# Designing a nanobody against a PAAR domain

How does a binder grip a surface made of loops? The site considered here, on a PAAR domain-containing protein from Pseudomonas kielensis, mixes hydrophobic side chains with charged groups and exposed backbone. Burying the greasy parts is favorable, but any polar group buried with them loses its water and needs a new partner.

Target sequence: MRRYNITVGAKTTVNGTVRTGYGSWTIDGQAIACEGDEVECPACDSTGVIVCDGPHLPELMGGRAAALDGDLCHCKCDPPPRLIANQTTIIAS

Starting nanobody (VHH): QVQLQESGGGLVQAGGSLRLSCAASRSIDSFLSMNWYRQPPGMQRELVATITRDGDTDYADSVKGRFTISRDRARNTVYLQMNSLKPEDTGVYYCNAVYADYGTKTLNGYWGQGTQVTVSS

All structures and binding outcomes here are computed predictions, and none comes from an experiment. Residues are numbered sequentially along each chain, not by an antibody scheme. Every mutation is in the binder, and each variant is made from and compared with the running best.

## 1. D58S

D58S is predicted to weaken binding. In the starting design, D58 of CDR2 lies against target M1 and hydrogen-bonds to the backbone of target R2. The variant cannot be placed reliably on the target, so we can only infer that serine is too short, or lacks the charge, to do this job. The starting design remains the running best.

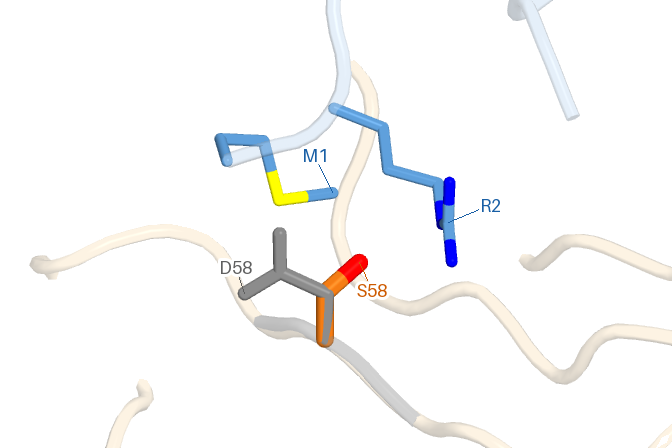
D58S overlaid on the earlier design's pose near target M1 and R2, with the old side chain gray, the new one orange and target residues blue. Only one of the repeated predictions is pictured each time, with dashes for its possible hydrogen bonds; the description keeps to bonds found in a majority of the models.

## 2. T50I

With T50I, predicted affinity rises. Threonine at this CDR2 position contacts target R2, while isoleucine reaches M1 as well. Nearby, binder D56 gains a salt bridge to R2, and binder D58 gains a hydrogen bond to the M1 backbone. The larger nonpolar side chain may seat this end of the target better against its polar partners. T50I is carried forward.

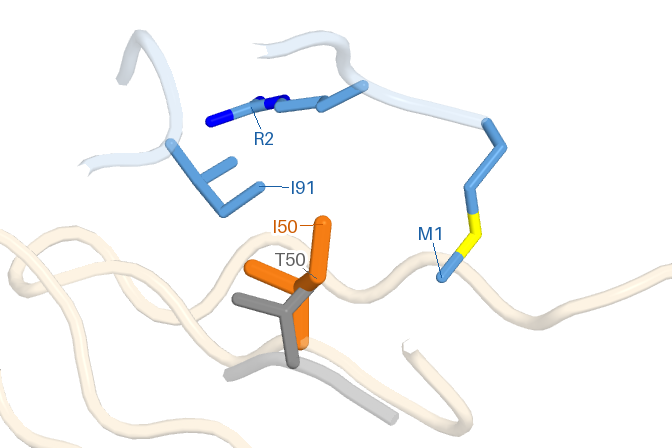
T50I with target M1, R2 and I91.

## 3. V98Y

The V98Y variant is predicted to bind far more weakly. V98 in CDR3 rests against target I90, whereas the tyrosine variant has no dependable pose. A plausible reading is that the ring needs more room than this spot offers. Valine stays.

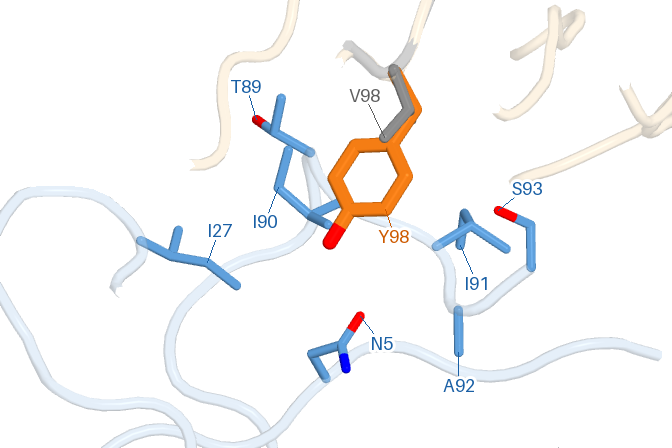
V98Y superimposed on the earlier pose, among target residues including I27, T89, I90 and I91.

## 4. Y59N+Y102L

Predicted affinity falls with Y59N+Y102L. Position 59 in CDR2 grazes target M1 before and after, and position 102 in CDR3 keeps its contact with target W25. The losses occur elsewhere: binder D56 gives up its salt bridge to target R2, and binder D58 its hydrogen bond to the R2 backbone. This variant alone cannot tell us which mutation is responsible, and neither is kept.

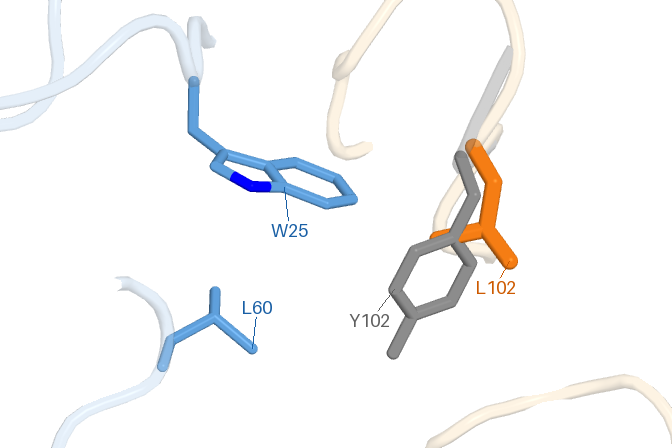
Y102L with target W25 and L60.

## 5. L107F

L107F is predicted to weaken binding greatly. L107 in CDR3 nestles among target W25, I27, I32 and I90, and its backbone hydrogen-bonds to that of T26. Phenylalanine keeps these contacts and adds target M61, while binder I50 picks up target I91. However, binder K105 loses its hydrogen bond to target S24. The ring may push the loop out of its preferred fit, so extra contacts need not mean a better interface. Leucine is retained.

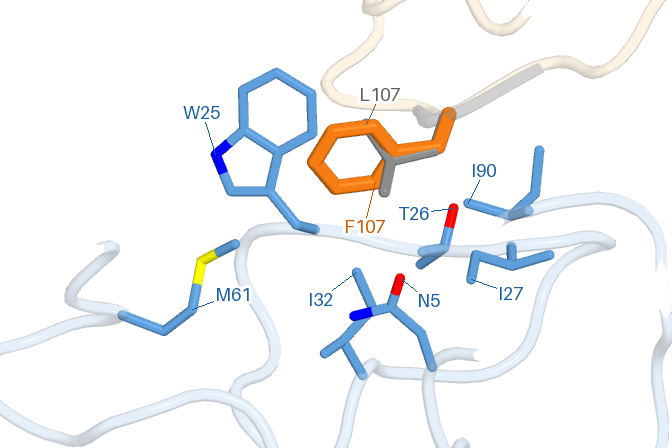
L107F among target residues including W25, I27, I32, M61 and I90.

## 6. T106S+L107W

T106S+L107W is expected to be a much weaker binder. T106 only skims target W25 and T26, while L107 occupies the hydrophobic patch. The variant's placement is too uncertain to assign new contacts. Given the phenylalanine result, crowding by tryptophan is a reasonable suspect, although its effect is not isolated. Both mutations are dropped.

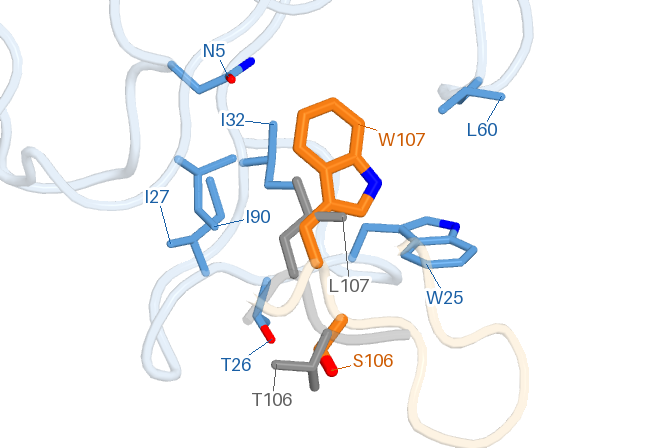
T106S+L107W with target residues including W25, T26, I27, I32 and I90.

## 7. V98N

V98N is predicted to strengthen binding. Asparagine preserves valine's contact with target I90 and adds hydrogen bonds to the backbone of target T89 and I91. Binder N35 in CDR1 also comes into contact with I91.

Even a stretch of hydrophobic residues has a polar main chain. A compact amide, able both to donate and to accept hydrogen bonds, appears to satisfy that backbone without crowding it. The running best now carries T50I+V98N.

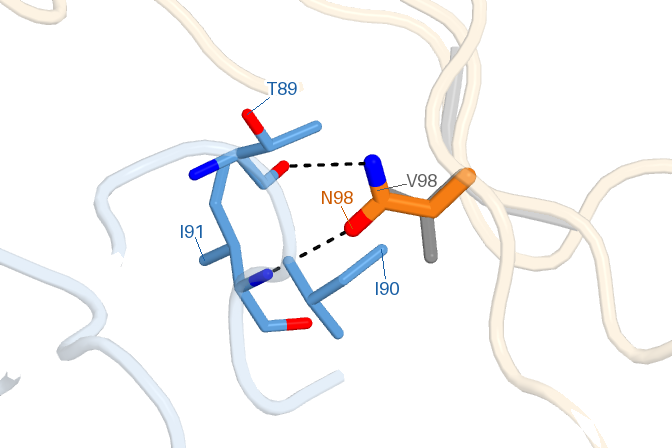
V98N beside target T89, I90 and I91.

## 8. T52V+R53S

Predicted affinity is about the same with T52V+R53S. In CDR2, T52 lightly brushes target R2 and S93, and valine makes fuller contact with R2. Position 53 has no lasting contact with the target as either arginine or serine. The added packing brings no evident net benefit, and the running best stands.

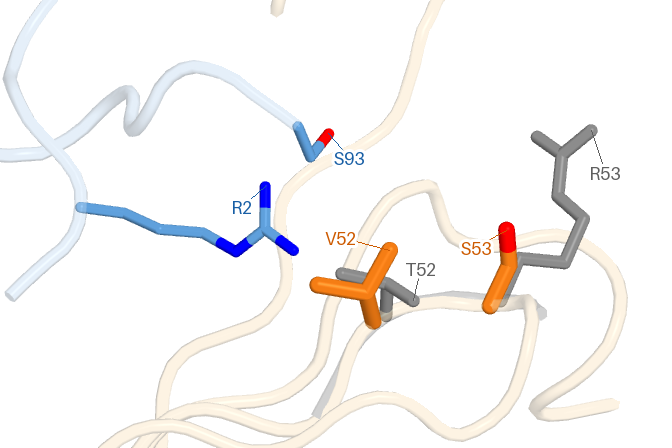
T52V+R53S with target R2 and S93.

## 9. N98I

With N98I, predicted affinity falls sharply. Isoleucine lies against target I90 and I91, but its side chain cannot form asparagine's hydrogen bonds to the backbone. Binder N35 also loses contact with I91, and framework residue Y37 loses its hydrogen bond to the backbone of target T88. Hydrophobic contact seems a poor substitute for this polar network, so N98 stays.

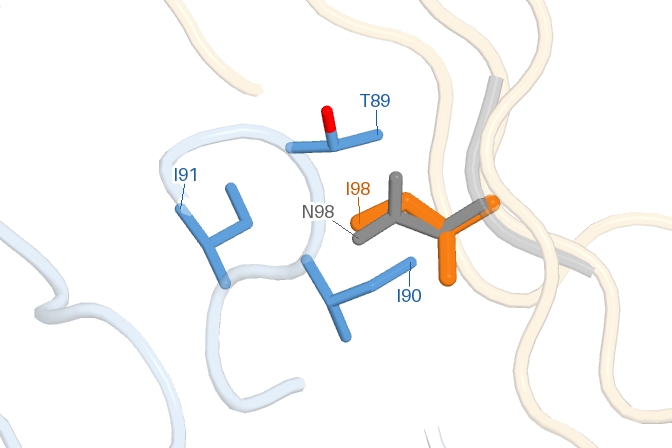
N98I beside target T89, I90 and I91.

## 10. Y99L+N108S

Y99L+N108S leaves predicted binding essentially unchanged. Position 99 makes no persistent target contact in either form, and position 108 stays at the fringe of target I90. Both are in CDR3, directly after the sensitive positions 98 and 107, which shows that neighbors in sequence can have very different roles. The pair is not adopted.

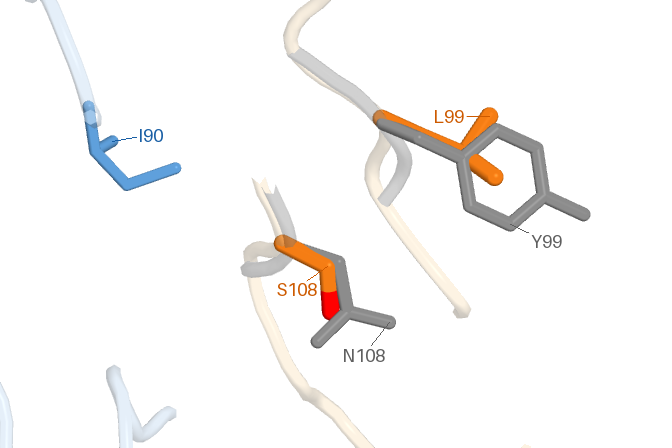
Y99L+N108S with target I90.

## 11. T52V

T52V alone is predicted to bind about as tightly as the running best. Valine again turns glancing contacts with target R2 and S93 into closer packing against R2. This suggests that R53S is not masking a gain in variant 8. Threonine is kept.

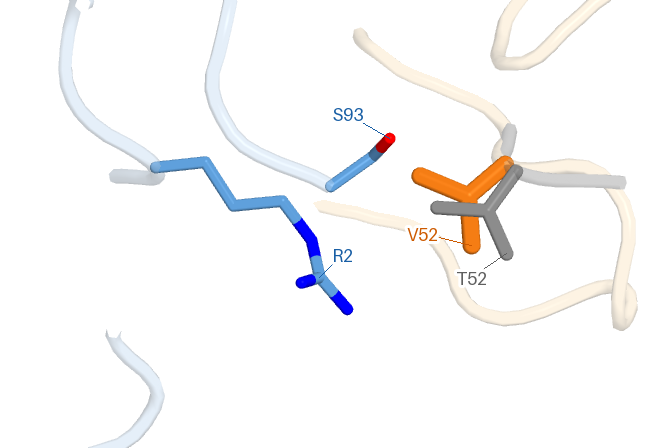
T52V with target R2 and S93.

## 12. D58K

The D58K variant is expected to be a far weaker binder. In the running best, D58 lies against target M1 and R2 and hydrogen-bonds to the backbone of each. Lysine retains only a faint contact with M1, and binder I50 loses its contact with R2. A carboxylate can accept hydrogen bonds from backbone NH groups, which lysine's ammonium group cannot do. Positive charge beside R2 probably adds repulsion. Aspartate remains.

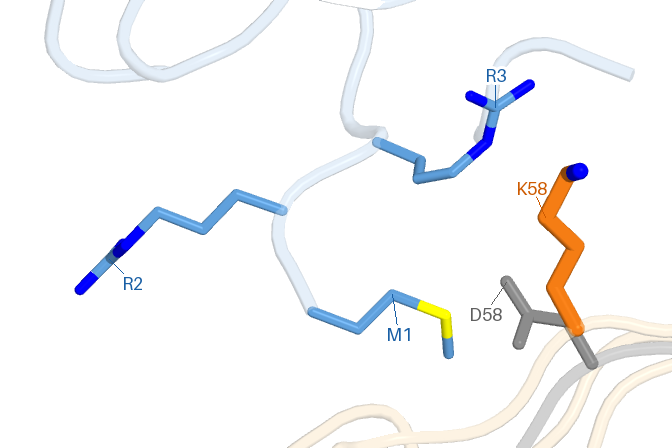
D58K with target M1, R2 and R3.

## 13. D101R

Predicted affinity falls steeply with D101R. D101 in CDR3 has only marginal contact with target W25, and the arginine variant yields no trustworthy pose, so the contacts do not explain the loss. Added bulk or reversed charge might disturb the shape of the loop. The mutation is discarded.

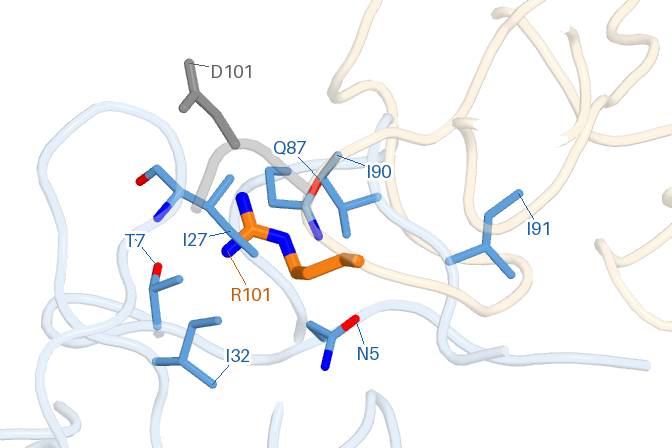
D101R overlaid on the earlier pose, with target residues including I27, I32, Q87 and I90.

## 14. Y102L

On its own, Y102L makes little difference to predicted affinity. Leucine leans on target W25 as tyrosine does, so this contact apparently needs no aromatic ring. Suspicion for the loss in variant 4 shifts toward Y59N or the combination, although the running best has since acquired N98. Y102 is retained.

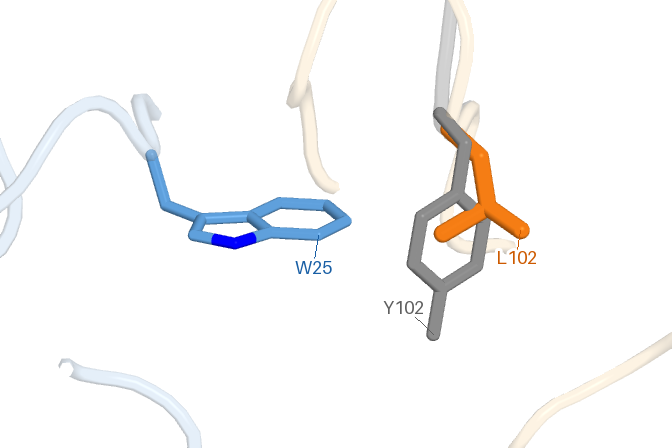
Y102L next to target W25.

## 15. Y59I

Y59I is predicted to neither strengthen nor weaken binding appreciably. Both side chains make only slight contact with target M1. Position 59 thus seems more tolerant than its neighbor D58, at least of a hydrophobic replacement. The running best is unchanged.

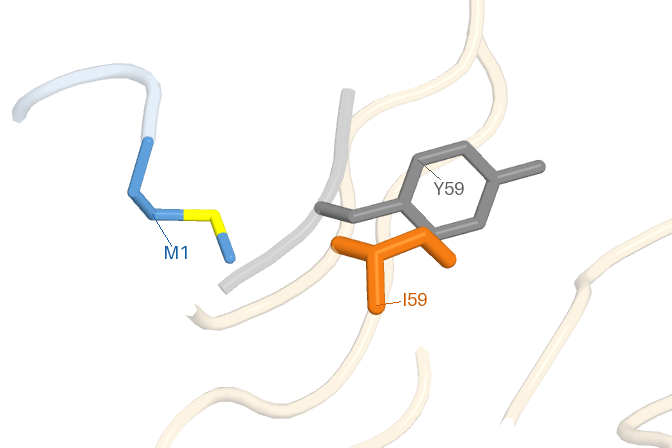
Y59I near target M1.

## 16. D58S

Made on the T50I+V98N background, D58S is predicted to weaken binding severely. Again the serine variant has no reliable placement. The penalty is larger than in variant 1, perhaps because aspartate now bonds to the backbone of target M1 as well as R2, leaving more to lose. D58 stays.

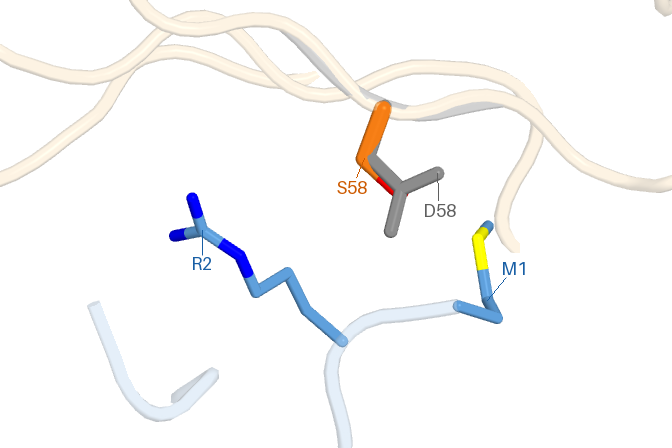
D58S superimposed on the earlier pose beside target M1 and R2.

## 17. N98Q

The N98Q variant is predicted to bind much more weakly. Glutamine contacts target I90 and I91 and keeps the hydrogen bond to the I91 backbone, but the bond to T89 disappears, as does the contact between binder N35 and I91. The amide is the same, only carried one methylene further out, so reach appears to matter as well as polarity. Asparagine is kept.

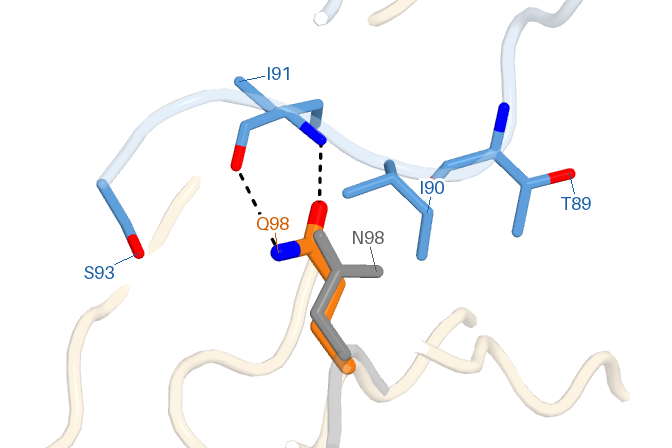
N98Q with target T89, I90, I91 and S93.

## 18. Y59H+N108L

Y59H+N108L is predicted to bind more tightly. Histidine, like tyrosine, just grazes target M1, and leucine, like asparagine, just grazes target I90. These contacts do not account for the gain, and neither mutation is tested alone, so the credit belongs to the pair. Both join the running best.

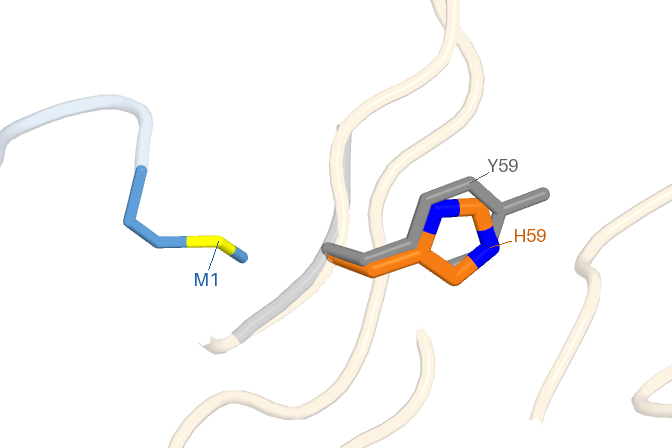
Y59H near target M1.

## 19. G109A

With G109A, predicted affinity falls. Either residue at this CDR3 position makes only slight contact with target T89 and I90, which leaves the loss unexplained. Glycine may permit a backbone conformation that alanine disfavors. G109 is retained.

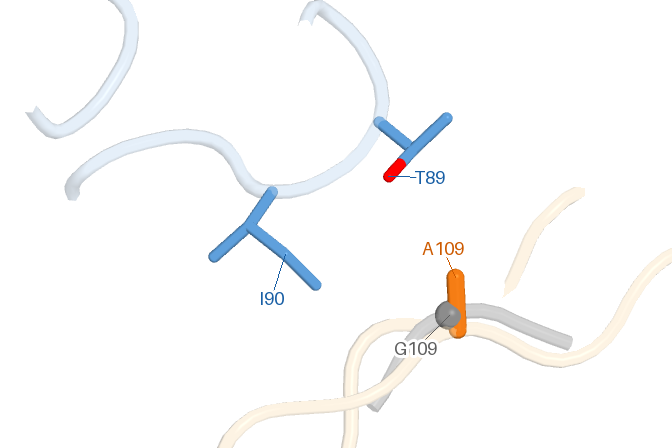
G109A with target T89 and I90.

## The resulting design

The best design overall is variant 18, which carries T50I+Y59H+V98N+N108L. It is predicted to bind far more tightly than the starting nanobody, and its interface is modelled with confidence.

Final sequence: QVQLQESGGGLVQAGGSLRLSCAASRSIDSFLSMNWYRQPPGMQRELVAIITRDGDTDHADSVKGRFTISRDRARNTVYLQMNSLKPEDTGVYYCNANYADYGTKTLLGYWGQGTQVTVSS

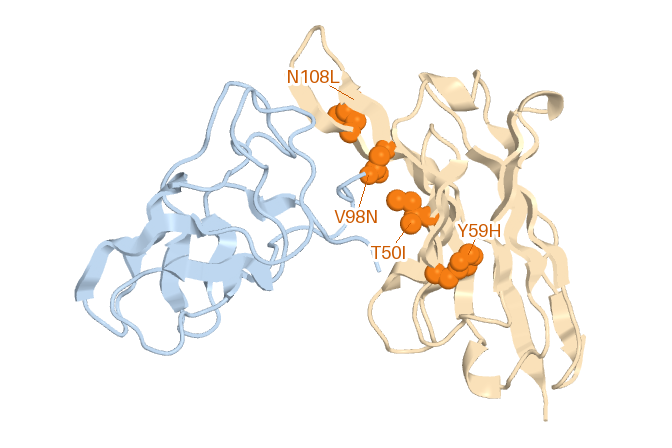
The whole final complex, with the target pale blue, the binder pale orange and side chains that differ from the start shown as orange spheres.

## What this target asks of a binder

At target M1 and R2, the predictions favor a backbone-binding aspartate at binder position 58, supported by a hydrophobic isoleucine at 50. Framework L47 adds packing against target M1 and I91.

Along target T88 to I91, they favor hydrogen bonds to the main chain. Asparagine is the best residue tried at binder position 98, apparently for its combination of polarity and length. Binder Y37 bonds to the T88 backbone, while binder N35 and W111 rest against I91 and T89, respectively.

At the hydrophobic patch of target W25, I27, I32, L60 and I90, they favor a medium-sized aliphatic side chain, leucine, at binder position 107. Binder A100, Y102 and K105 help cover W25, and leucine serves about equally well at 102. The backbones of binder K105 and L107 pair with that of target T26, and K105 also bonds to target S24. At the margins, binder H59 and L108 are favored together, for reasons that remain unclear.

The predictions argue against serine or lysine at 58, against tyrosine, isoleucine or glutamine at 98, and against aromatic bulk at 107. They also disfavor D101R and G109A, even though the original residues scarcely meet the target.